# A minibinder at the strand edge of mouse langerin

A phenylalanine on a target loop, surrounded by side chains from the binder's helix and sheet, is the most distinctive residue of this site. The target is the C-type lectin domain of mouse C-type lectin domain family 4 member K (langerin), and the binder is a 92-residue minibinder. All structures and binding effects described here are computed, and none has been tested by experiment.

Target sequence: FSGNFYYFSRTPKTWYSAEQFCISRKAHLTSVSSESEQKFLYKAADGIPHWIGLTKAGSEGDWYWVDQTSFNKEQSRRFWIPGEPNNAGNNEHCANIRVSALKCWNDGPCDNTFLFICK

Starting binder: QGFGLSREILERIKRLLQRMVNAPGEVSVRPIRRRVQRFLNRNGNPEVRVRIRVFEEEDDPEAEVHVILITPDGDVWIFPQRAPKGRVDRRQ

Folding the sequences together gives this model.
């Protein structure tokens, strides 16, 4: 978190298109490894939904960070909006920062278009 | 075609900023802004704007310093850096 550059997009993309854009800049959709990083991100996102690098393979898969940072489900519970991830419609396999609060992650369809953050 | 900051330039700015922050003494906003702008000018990016913002909270012993690069096409890159409050000189 401290000592890393973050890119904040101007153009919304689907989750996969956003990750491909980040890869073209030799980055990934951002992971979140601390409360300080989460706070920086949701403040900079300013209440506008932004994709982050959290995704899962299918309905039964575990969530993981696309940049291969270790995902700790128990430590990350504090970052989900209450009631999330809910996997509404059994098709919500990607996560976004949705609100300006510590509990700001929402799961949603990966084909939705949002702004996004590369690291 | 978008003309953004290259990964190589961003990595070189990152190393410059890390050296300035890790050096003993004060973390001064104005010298950081000037040094980063000079680097950008010398490396073909004179139109990129450099802004520095400092965030402090009463219950946090550290300040959060953001080095913000704004390209002419509107892309935004942010380098957050935490440092003890007493170490940060926020004069612009």
């Amino acid at each position: 978190f401290s000592g890393n550059f973050y890119y904040f997009s101007r153009t919304p993309k689907t989750w996969y298109s956003a990750e491909q854009f980040c890869i073209s800049r030799k980055a990934h959709l951002t992971s979140v490894s601390s409360e300080s990083e989460q706070k920086f991100l949701y403040k900079a996102a300013d209440g506008i939904p932004h994709w982050i690098g959290l995704t899962k393979a299918g309905s039964e898969g575990d969530w993981y960070w696309v940049d291969q940072t270790s995902f700790n489900k128990e430590q990350s519970r504090r970052f989900w909006i209450p009631g999330e991830p809910n996997n509404a419609g059994n098709n919500e396999h990607c996560a976004n920062i949705r609100v300006s609060a510590l509990k700001c992650w929402n799961d949603g369809p990966c084909d939705n278009t949002f702004l996004f953050i590369c690291k | 075609q978008g003309f953004g900051l290259s990964r190589e330039i961003l990595e070189r700015i990152k190393r410059l900023l890390q050296r300035m922050v890790n050096a003993p003494g004060e973390v001064s906003v104005r010298p950081i802004r000037r040094r980063v702008q000079r680097f950008l000018n010398r490396n073909g990016n004179p139109e990129v704007r450099v802004r520095i913002r400092v965030f402090e909270e009463e219950d946090d012993p550290e300040a959060e310093v953001h080095v913000i690069l704004i390209t002419p096409d509107g892309d935004v890159w942010i380098f957050p850096q935490r440092a003890p409050k007493g170490r940060v000189d926020r004069r612009q």

The binder's third strand pairs with a target strand, Val76 and Ile78 making backbone hydrogen bonds to target Phe8 and Tyr6. On one side, the binder's first helix covers the loop phenylalanine, target Phe5. On the other, its sheet meets the target helix carrying Lys39, Phe40 and Lys43.

Every change is in the binder. Each mutant is compared with the baseline, the best design up to that point, and its changes are kept only if it becomes the new baseline.

## The paired strand and its flanks

The first mutant is I13W+P80Y. Ile13, in the helix, rests on target Phe5, while Pro80, in the third strand, lies against target Phe1, Tyr6 and Phe40 and shares a backbone hydrogen bond with Gly3. The pair scores far below the baseline. The binder shifts, Trp13 finds no stable contact, and Tyr80 touches only target Gly3. One or both larger rings probably fit poorly.

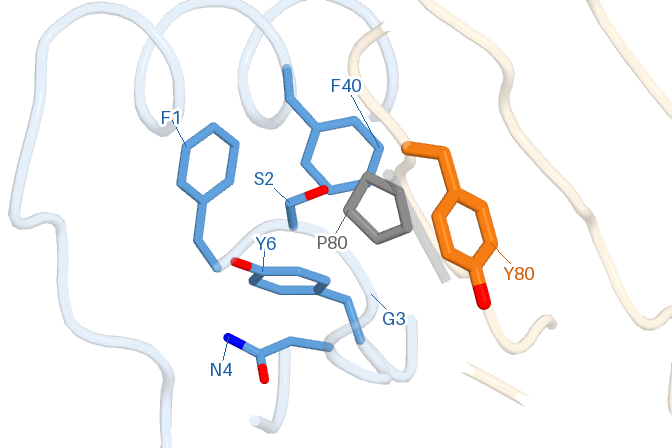
P80Y is shown with the old side chain gray, the new one orange, and target residues, including Phe1, Gly3, Tyr6 and Phe40, blue. Only one of the repeated predictions is pictured each time, with dashes for its possible hydrogen bonds; the description keeps to bonds found in a majority of the models.

D75N removes the charge from a third-strand aspartate that touches and hydrogen-bonds to target Tyr7. Predicted binding is about the same. Asparagine keeps both contacts, suggesting that the charge is dispensable.

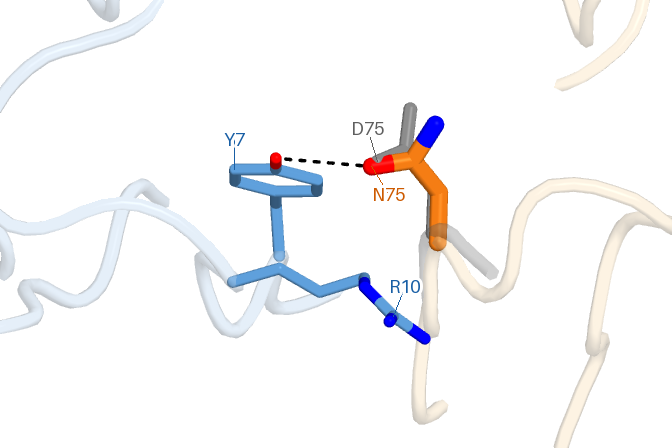
D75N is shown beside target Tyr7 and Arg10.

In the second strand, E64L replaces a glutamate that only grazes target Phe1 and Phe40. The change is expected to reduce affinity sharply. Leu64 settles against target Phe1, so the contacts do not explain the loss.

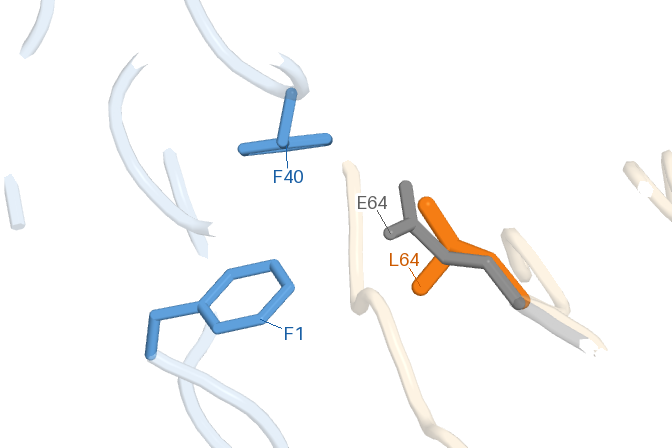
E64L appears with target Phe1 and Phe40.

L17R puts a charge in the helix, where leucine just brushes target Phe5. The modelled interaction gets much weaker. Arg17 holds no target contact, and despite new contacts elsewhere, binder Leu10 and Ile13 leave target Phe5 while binder Arg7 leaves target Lys26. The leucine may help seat the helix.

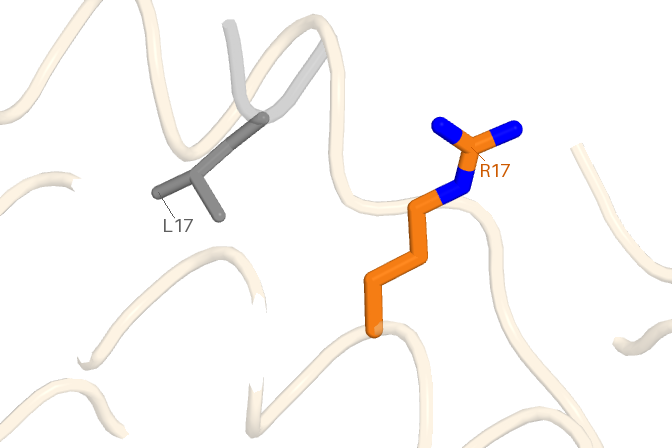
L17R is shown with the old binder laid onto the new pose and no target residue close enough to draw.

E64L+F79Y combines the change at Glu64, on the fringe of target Phe1 and Phe40, with a hydroxyl on Phe79, which lies along target Gly3, Asn4 and Phe5. This mutant scores about level with the baseline. Tyr79 keeps those partners, and Leu64 again meets target Phe1. Since E64L alone is costly, the tyrosine appears to compensate, though the contacts do not show how.

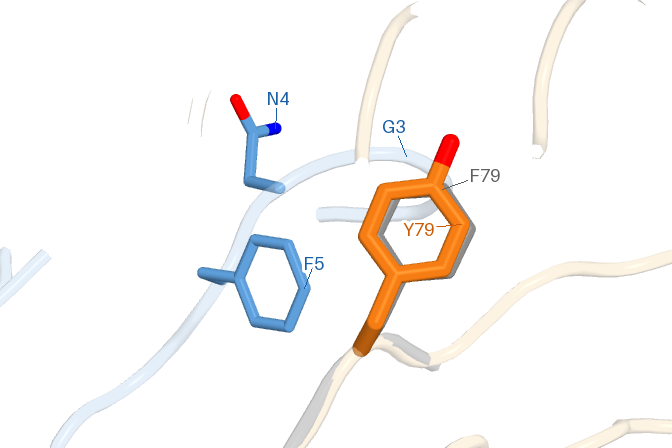
F79Y is shown against target Gly3, Asn4 and Phe5.

## The helix beside the target loop

K14N shortens a helix lysine that leans on target Phe5. The mutant is predicted to bind more tightly and becomes the baseline. Asn14 still touches the ring and adds a hydrogen bond to the backbone of target Gly3. Binder Arg7 and Glu11 now reach Phe5 as Ile13 and Leu69 leave it, and binder Asp73 loses its backbone bond to target Arg10. The short amide probably anchors the helix to the loop better than a flexible lysine does.

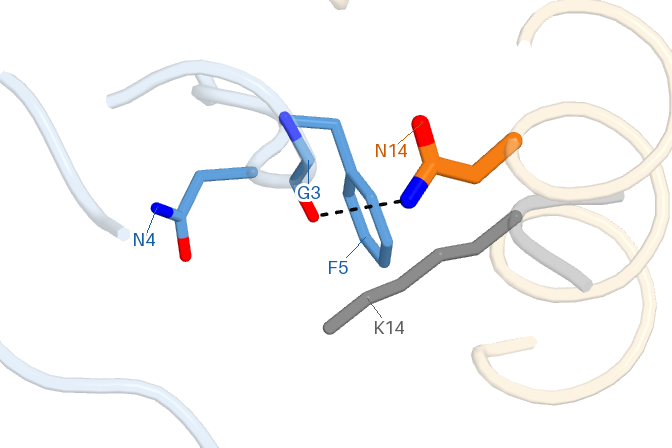
K14N appears beside target Gly3, Asn4 and Phe5.

## The second and third strands

H66L exchanges a second-strand histidine lying on target Phe40 for leucine. Expected affinity hardly moves. Leu66 covers the same ring, so this contact does not seem to need histidine's polar atoms.

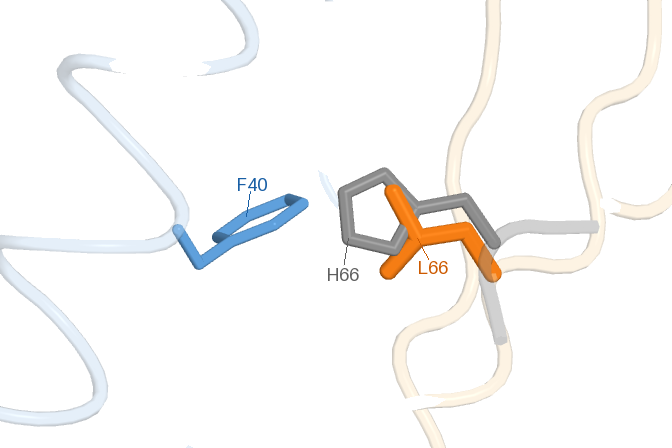
H66L is shown with target Phe40.

I78F enlarges a residue that sits against target Phe8 and Phe40 and pairs with the Tyr6 backbone. The modelled interaction stays about as strong. Phe78 keeps these contacts and reaches target Ala44, so there appears to be room for a ring but little reward for it.

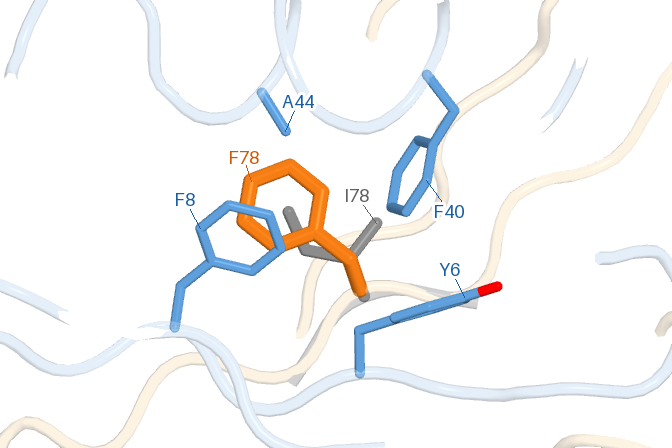
I78F is shown among target Tyr6, Phe8, Phe40 and Ala44.

V76L lengthens a valine whose contact is a backbone hydrogen bond with target Phe8. The mutant scores alongside the baseline. Binder Glu57 loses its salt bridge to target Lys43, but the strand pairing survives and probably matters more.

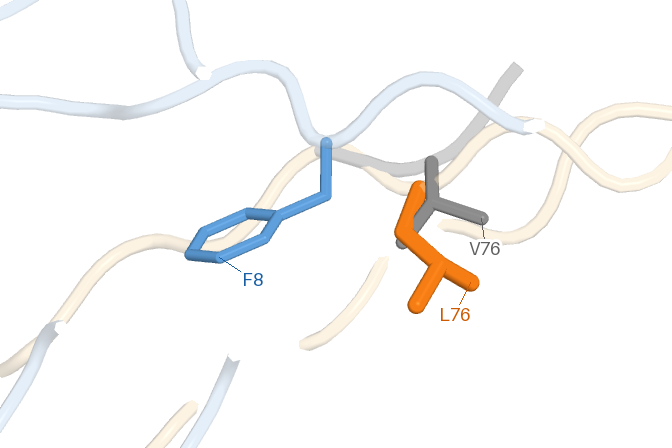
V76L appears next to target Phe8.

D75T places a branched side chain where aspartate hydrogen-bonds to target Tyr7. This mutant is predicted to bind far more weakly. Thr75 still touches the tyrosine but makes no hydrogen bond to it. Given that neutral asparagine is tolerated, the missing bond is a likelier cause than the missing charge.

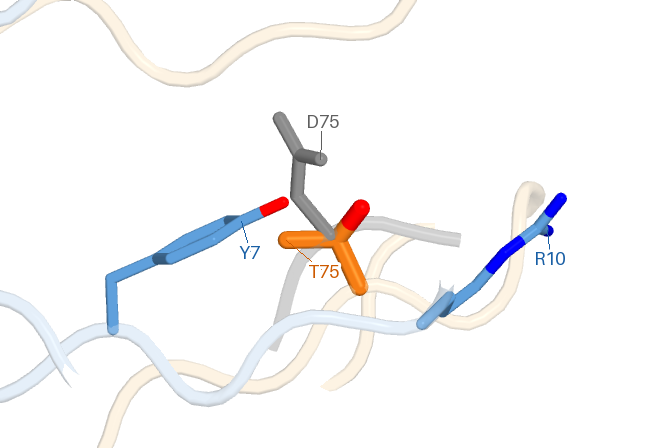
D75T is shown with target Tyr7 and Arg10.

V76E introduces an acid at the valine paired with target Phe8. Predicted affinity is essentially unchanged. Glu76 keeps the pairing, again suggesting that this position works mainly through its backbone.

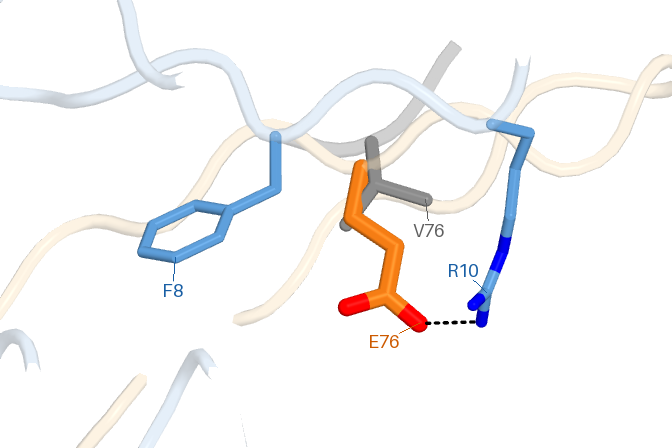
V76E appears beside target Phe8 and Arg10.

## The helix face and the sheet's rim

E11R reverses the charge of a helix residue that touches target Phe5. The result is comparable to the baseline. Arg11 also touches the ring, although binder Arg7 loses a hydrogen bond to the backbone of target Lys26. The carbon stem of either side chain can probably supply the contact.

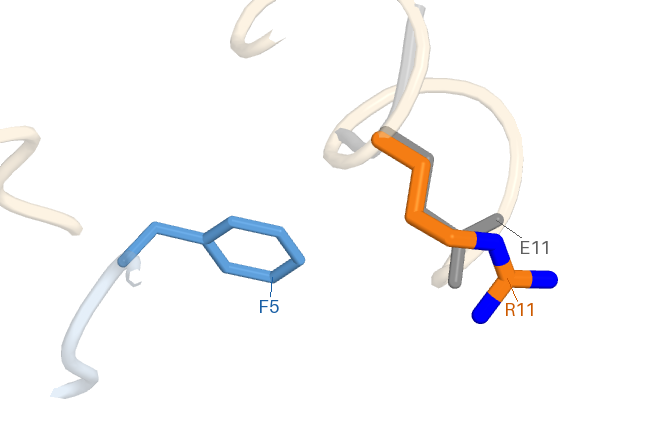
E11R is shown next to target Phe5.

R7E makes the opposite reversal a turn earlier, where arginine lies on target Phe5 and bonds to the Lys26 backbone. A large drop in affinity is expected. Glu7 has no lasting contact, binder Leu10 and Glu11 come off Phe5, and binder Asn14 loses its bond to target Gly3. Glutamate cannot donate a hydrogen bond to a carbonyl as arginine can, and the helix seems to lose its seating.

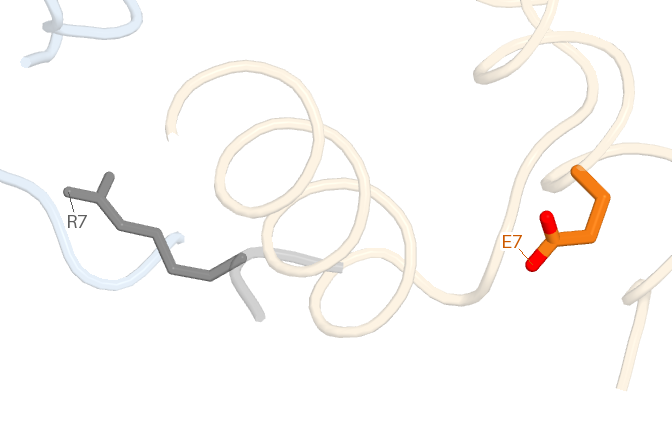
R7E is shown with the old binder overlaid on the new pose and no target residue near enough to draw.

L10G+E64K alters Leu10, which rests on target Phe5, and Glu64, which in this baseline touches target Phe1. The pair scores far below the baseline. Gly10 scarcely reaches Phe5, binder Arg7 loses that ring, and Lys64 sits near the like charge of target Lys39. Lost packing, a more flexible helix and repulsion could each contribute.

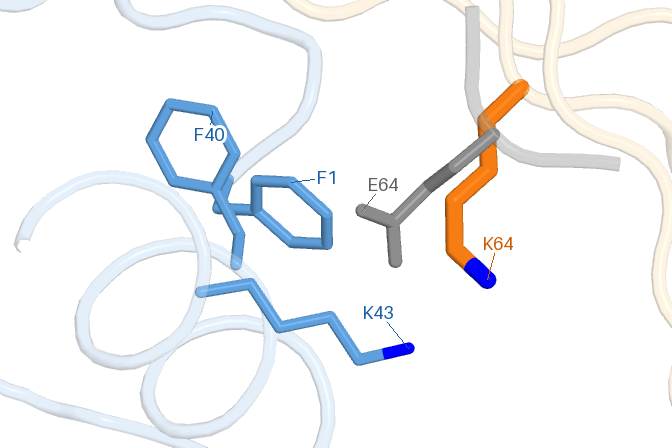
E64K appears with target Phe1, Phe40 and Lys43.

L10Y+E64M changes the same neighbours of target Phe5 and Phe1 to an aromatic residue and a flexible nonpolar one. The modelled interaction gets weaker. Tyr10 stays on Phe5, Met64 moves to target Phe40, and binder Phe55 meets target Lys43. These contacts offer no clear explanation, and neither change can be singled out.

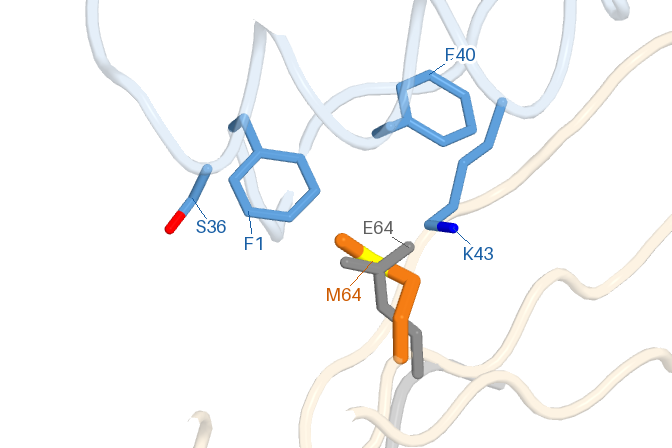
E64M is shown among target Phe1, Ser36, Phe40 and Lys43.

## The sheet from target Tyr7 to Phe40

T71L replaces a second-strand threonine that has no consistent target contact. The change is expected to enhance affinity and joins K14N in the baseline. Leu71 only skims target Tyr7, but binder Asp75 now touches target Ser9 and bonds to the Arg10 backbone, while binder Val76 nestles against target Phe8. The benefit may be indirect, with leucine settling the neighbouring strand.

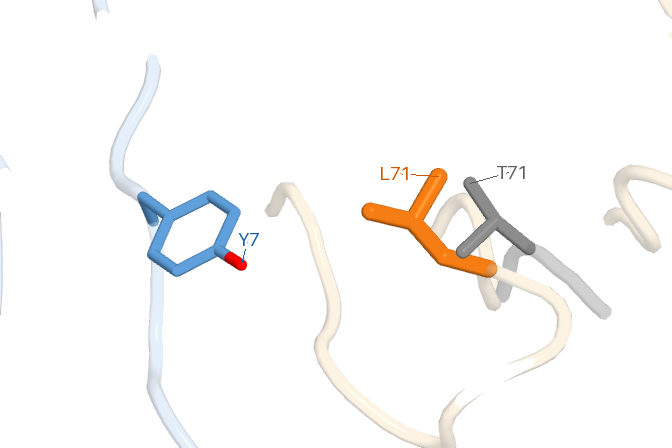
T71L is shown near target Tyr7.

E64N+H66W changes two second-strand residues, Glu64 on target Phe1 and His66 on target Phe40. The mutant scores above the baseline, and both changes are kept. Asn64 makes no regular contact, whereas Trp66 spans target Phe40, Lys43 and Ala44. The broad indole plausibly suits this helix surface, but neither change is tested alone.

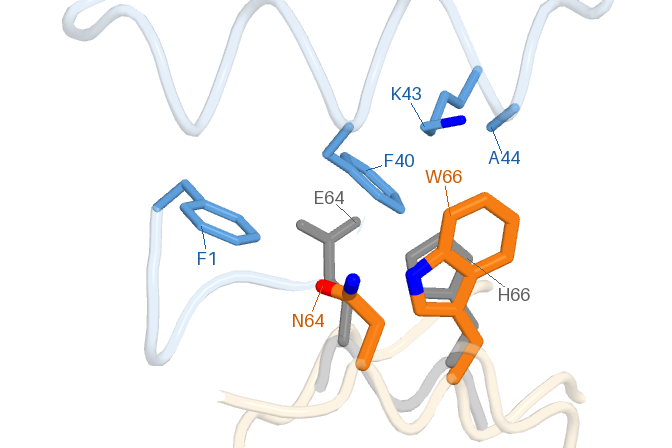
E64N+H66W appears with target Phe1, Phe40, Lys43 and Ala44.

I78V trims the isoleucine that contacts target Phe8 and Phe40 and pairs with Tyr6. Predicted binding holds steady. Val78 preserves all of this, and binder Phe3 gains contact with target Arg25. A smaller strand-favoring side chain seems sufficient.

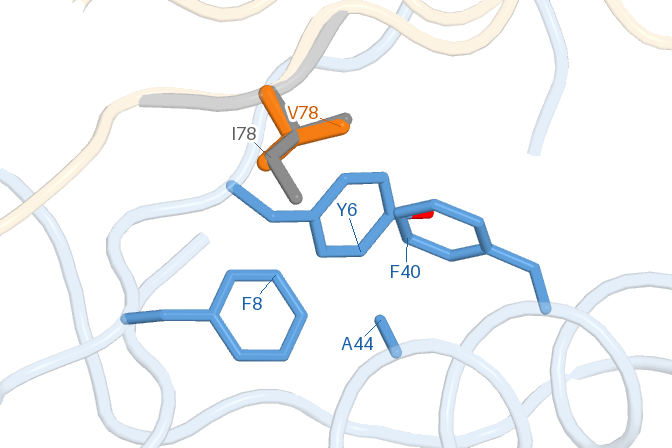
I78V is shown with target Tyr6, Phe8, Phe40 and Ala44.

D75S+I78V combines that trim beside target Phe8 and Phe40 with a change at Asp75, now engaging target Tyr7, Ser9 and Arg10. The modelled interaction is about as strong as the baseline's. Val78 keeps its contacts, and Ser75 gives up only the Arg10 bond. Like asparagine and unlike threonine, serine hydrogen-bonds to Tyr7, which supports the importance of that bond.

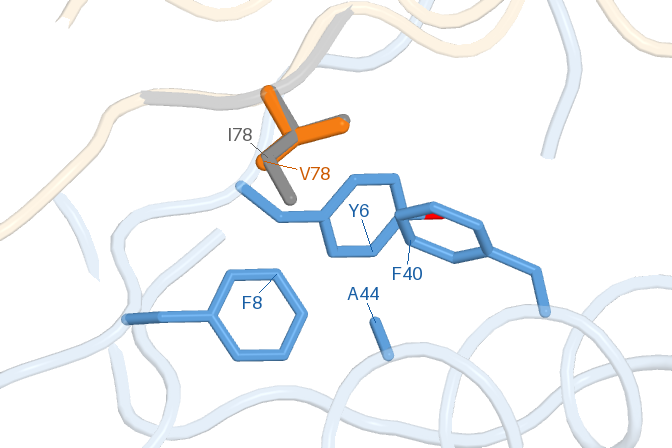
I78V in the double mutant appears among target Tyr6, Phe8, Phe40 and Ala44.

## The whole interface

The best design is K14N+E64N+H66W+T71L. It scores far above the starting binder, and its interface is predicted with confidence.

Final binder: QGFGLSREILERINRLLQRMVNAPGEVSVRPIRRRVQRFLNRNGNPEVRVRIRVFEEEDDPEANVWVILILPDGDVWIFPQRAPKGRVDRRQ

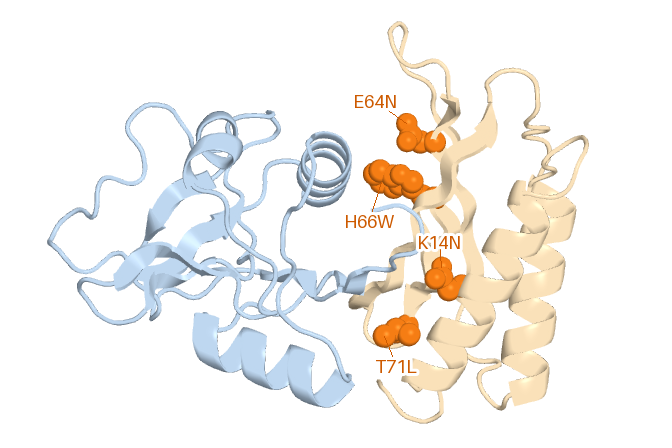
The final complex is shown with the target pale blue, the binder pale orange, and side chains that differ from the start as orange spheres.

The predictions favor a binder that pairs its backbone with target Phe8 and Tyr6 through positions 76 and 78. Position 76 accepts valine, leucine or glutamate, and position 78 accepts nonpolar side chains from valine to phenylalanine. Position 75 appears to need a hydrogen bond to target Tyr7, with or without a charge, and nearby position 71 does better with leucine than threonine.

Around target Phe5, the preferred helix has arginine at 7, leucine at 10 and 17, and a short amide at 14 that reaches the target's Gly3 backbone. Position 11 takes either charge. Binder Trp77 and Phe79 complete this cluster from the sheet. Around target Phe40, the models favor a compact proline at 80 and a broad tryptophan at 66 together with asparagine at 64, while binder Glu57 pairs with target Lys39 and Lys43.

The predictions argue against glutamate at 7, arginine at 17, threonine at 75, and leucine at 64 without Tyr79. They also disfavor I13W+P80Y, L10G+E64K and L10Y+E64M, although these are judged only as pairs.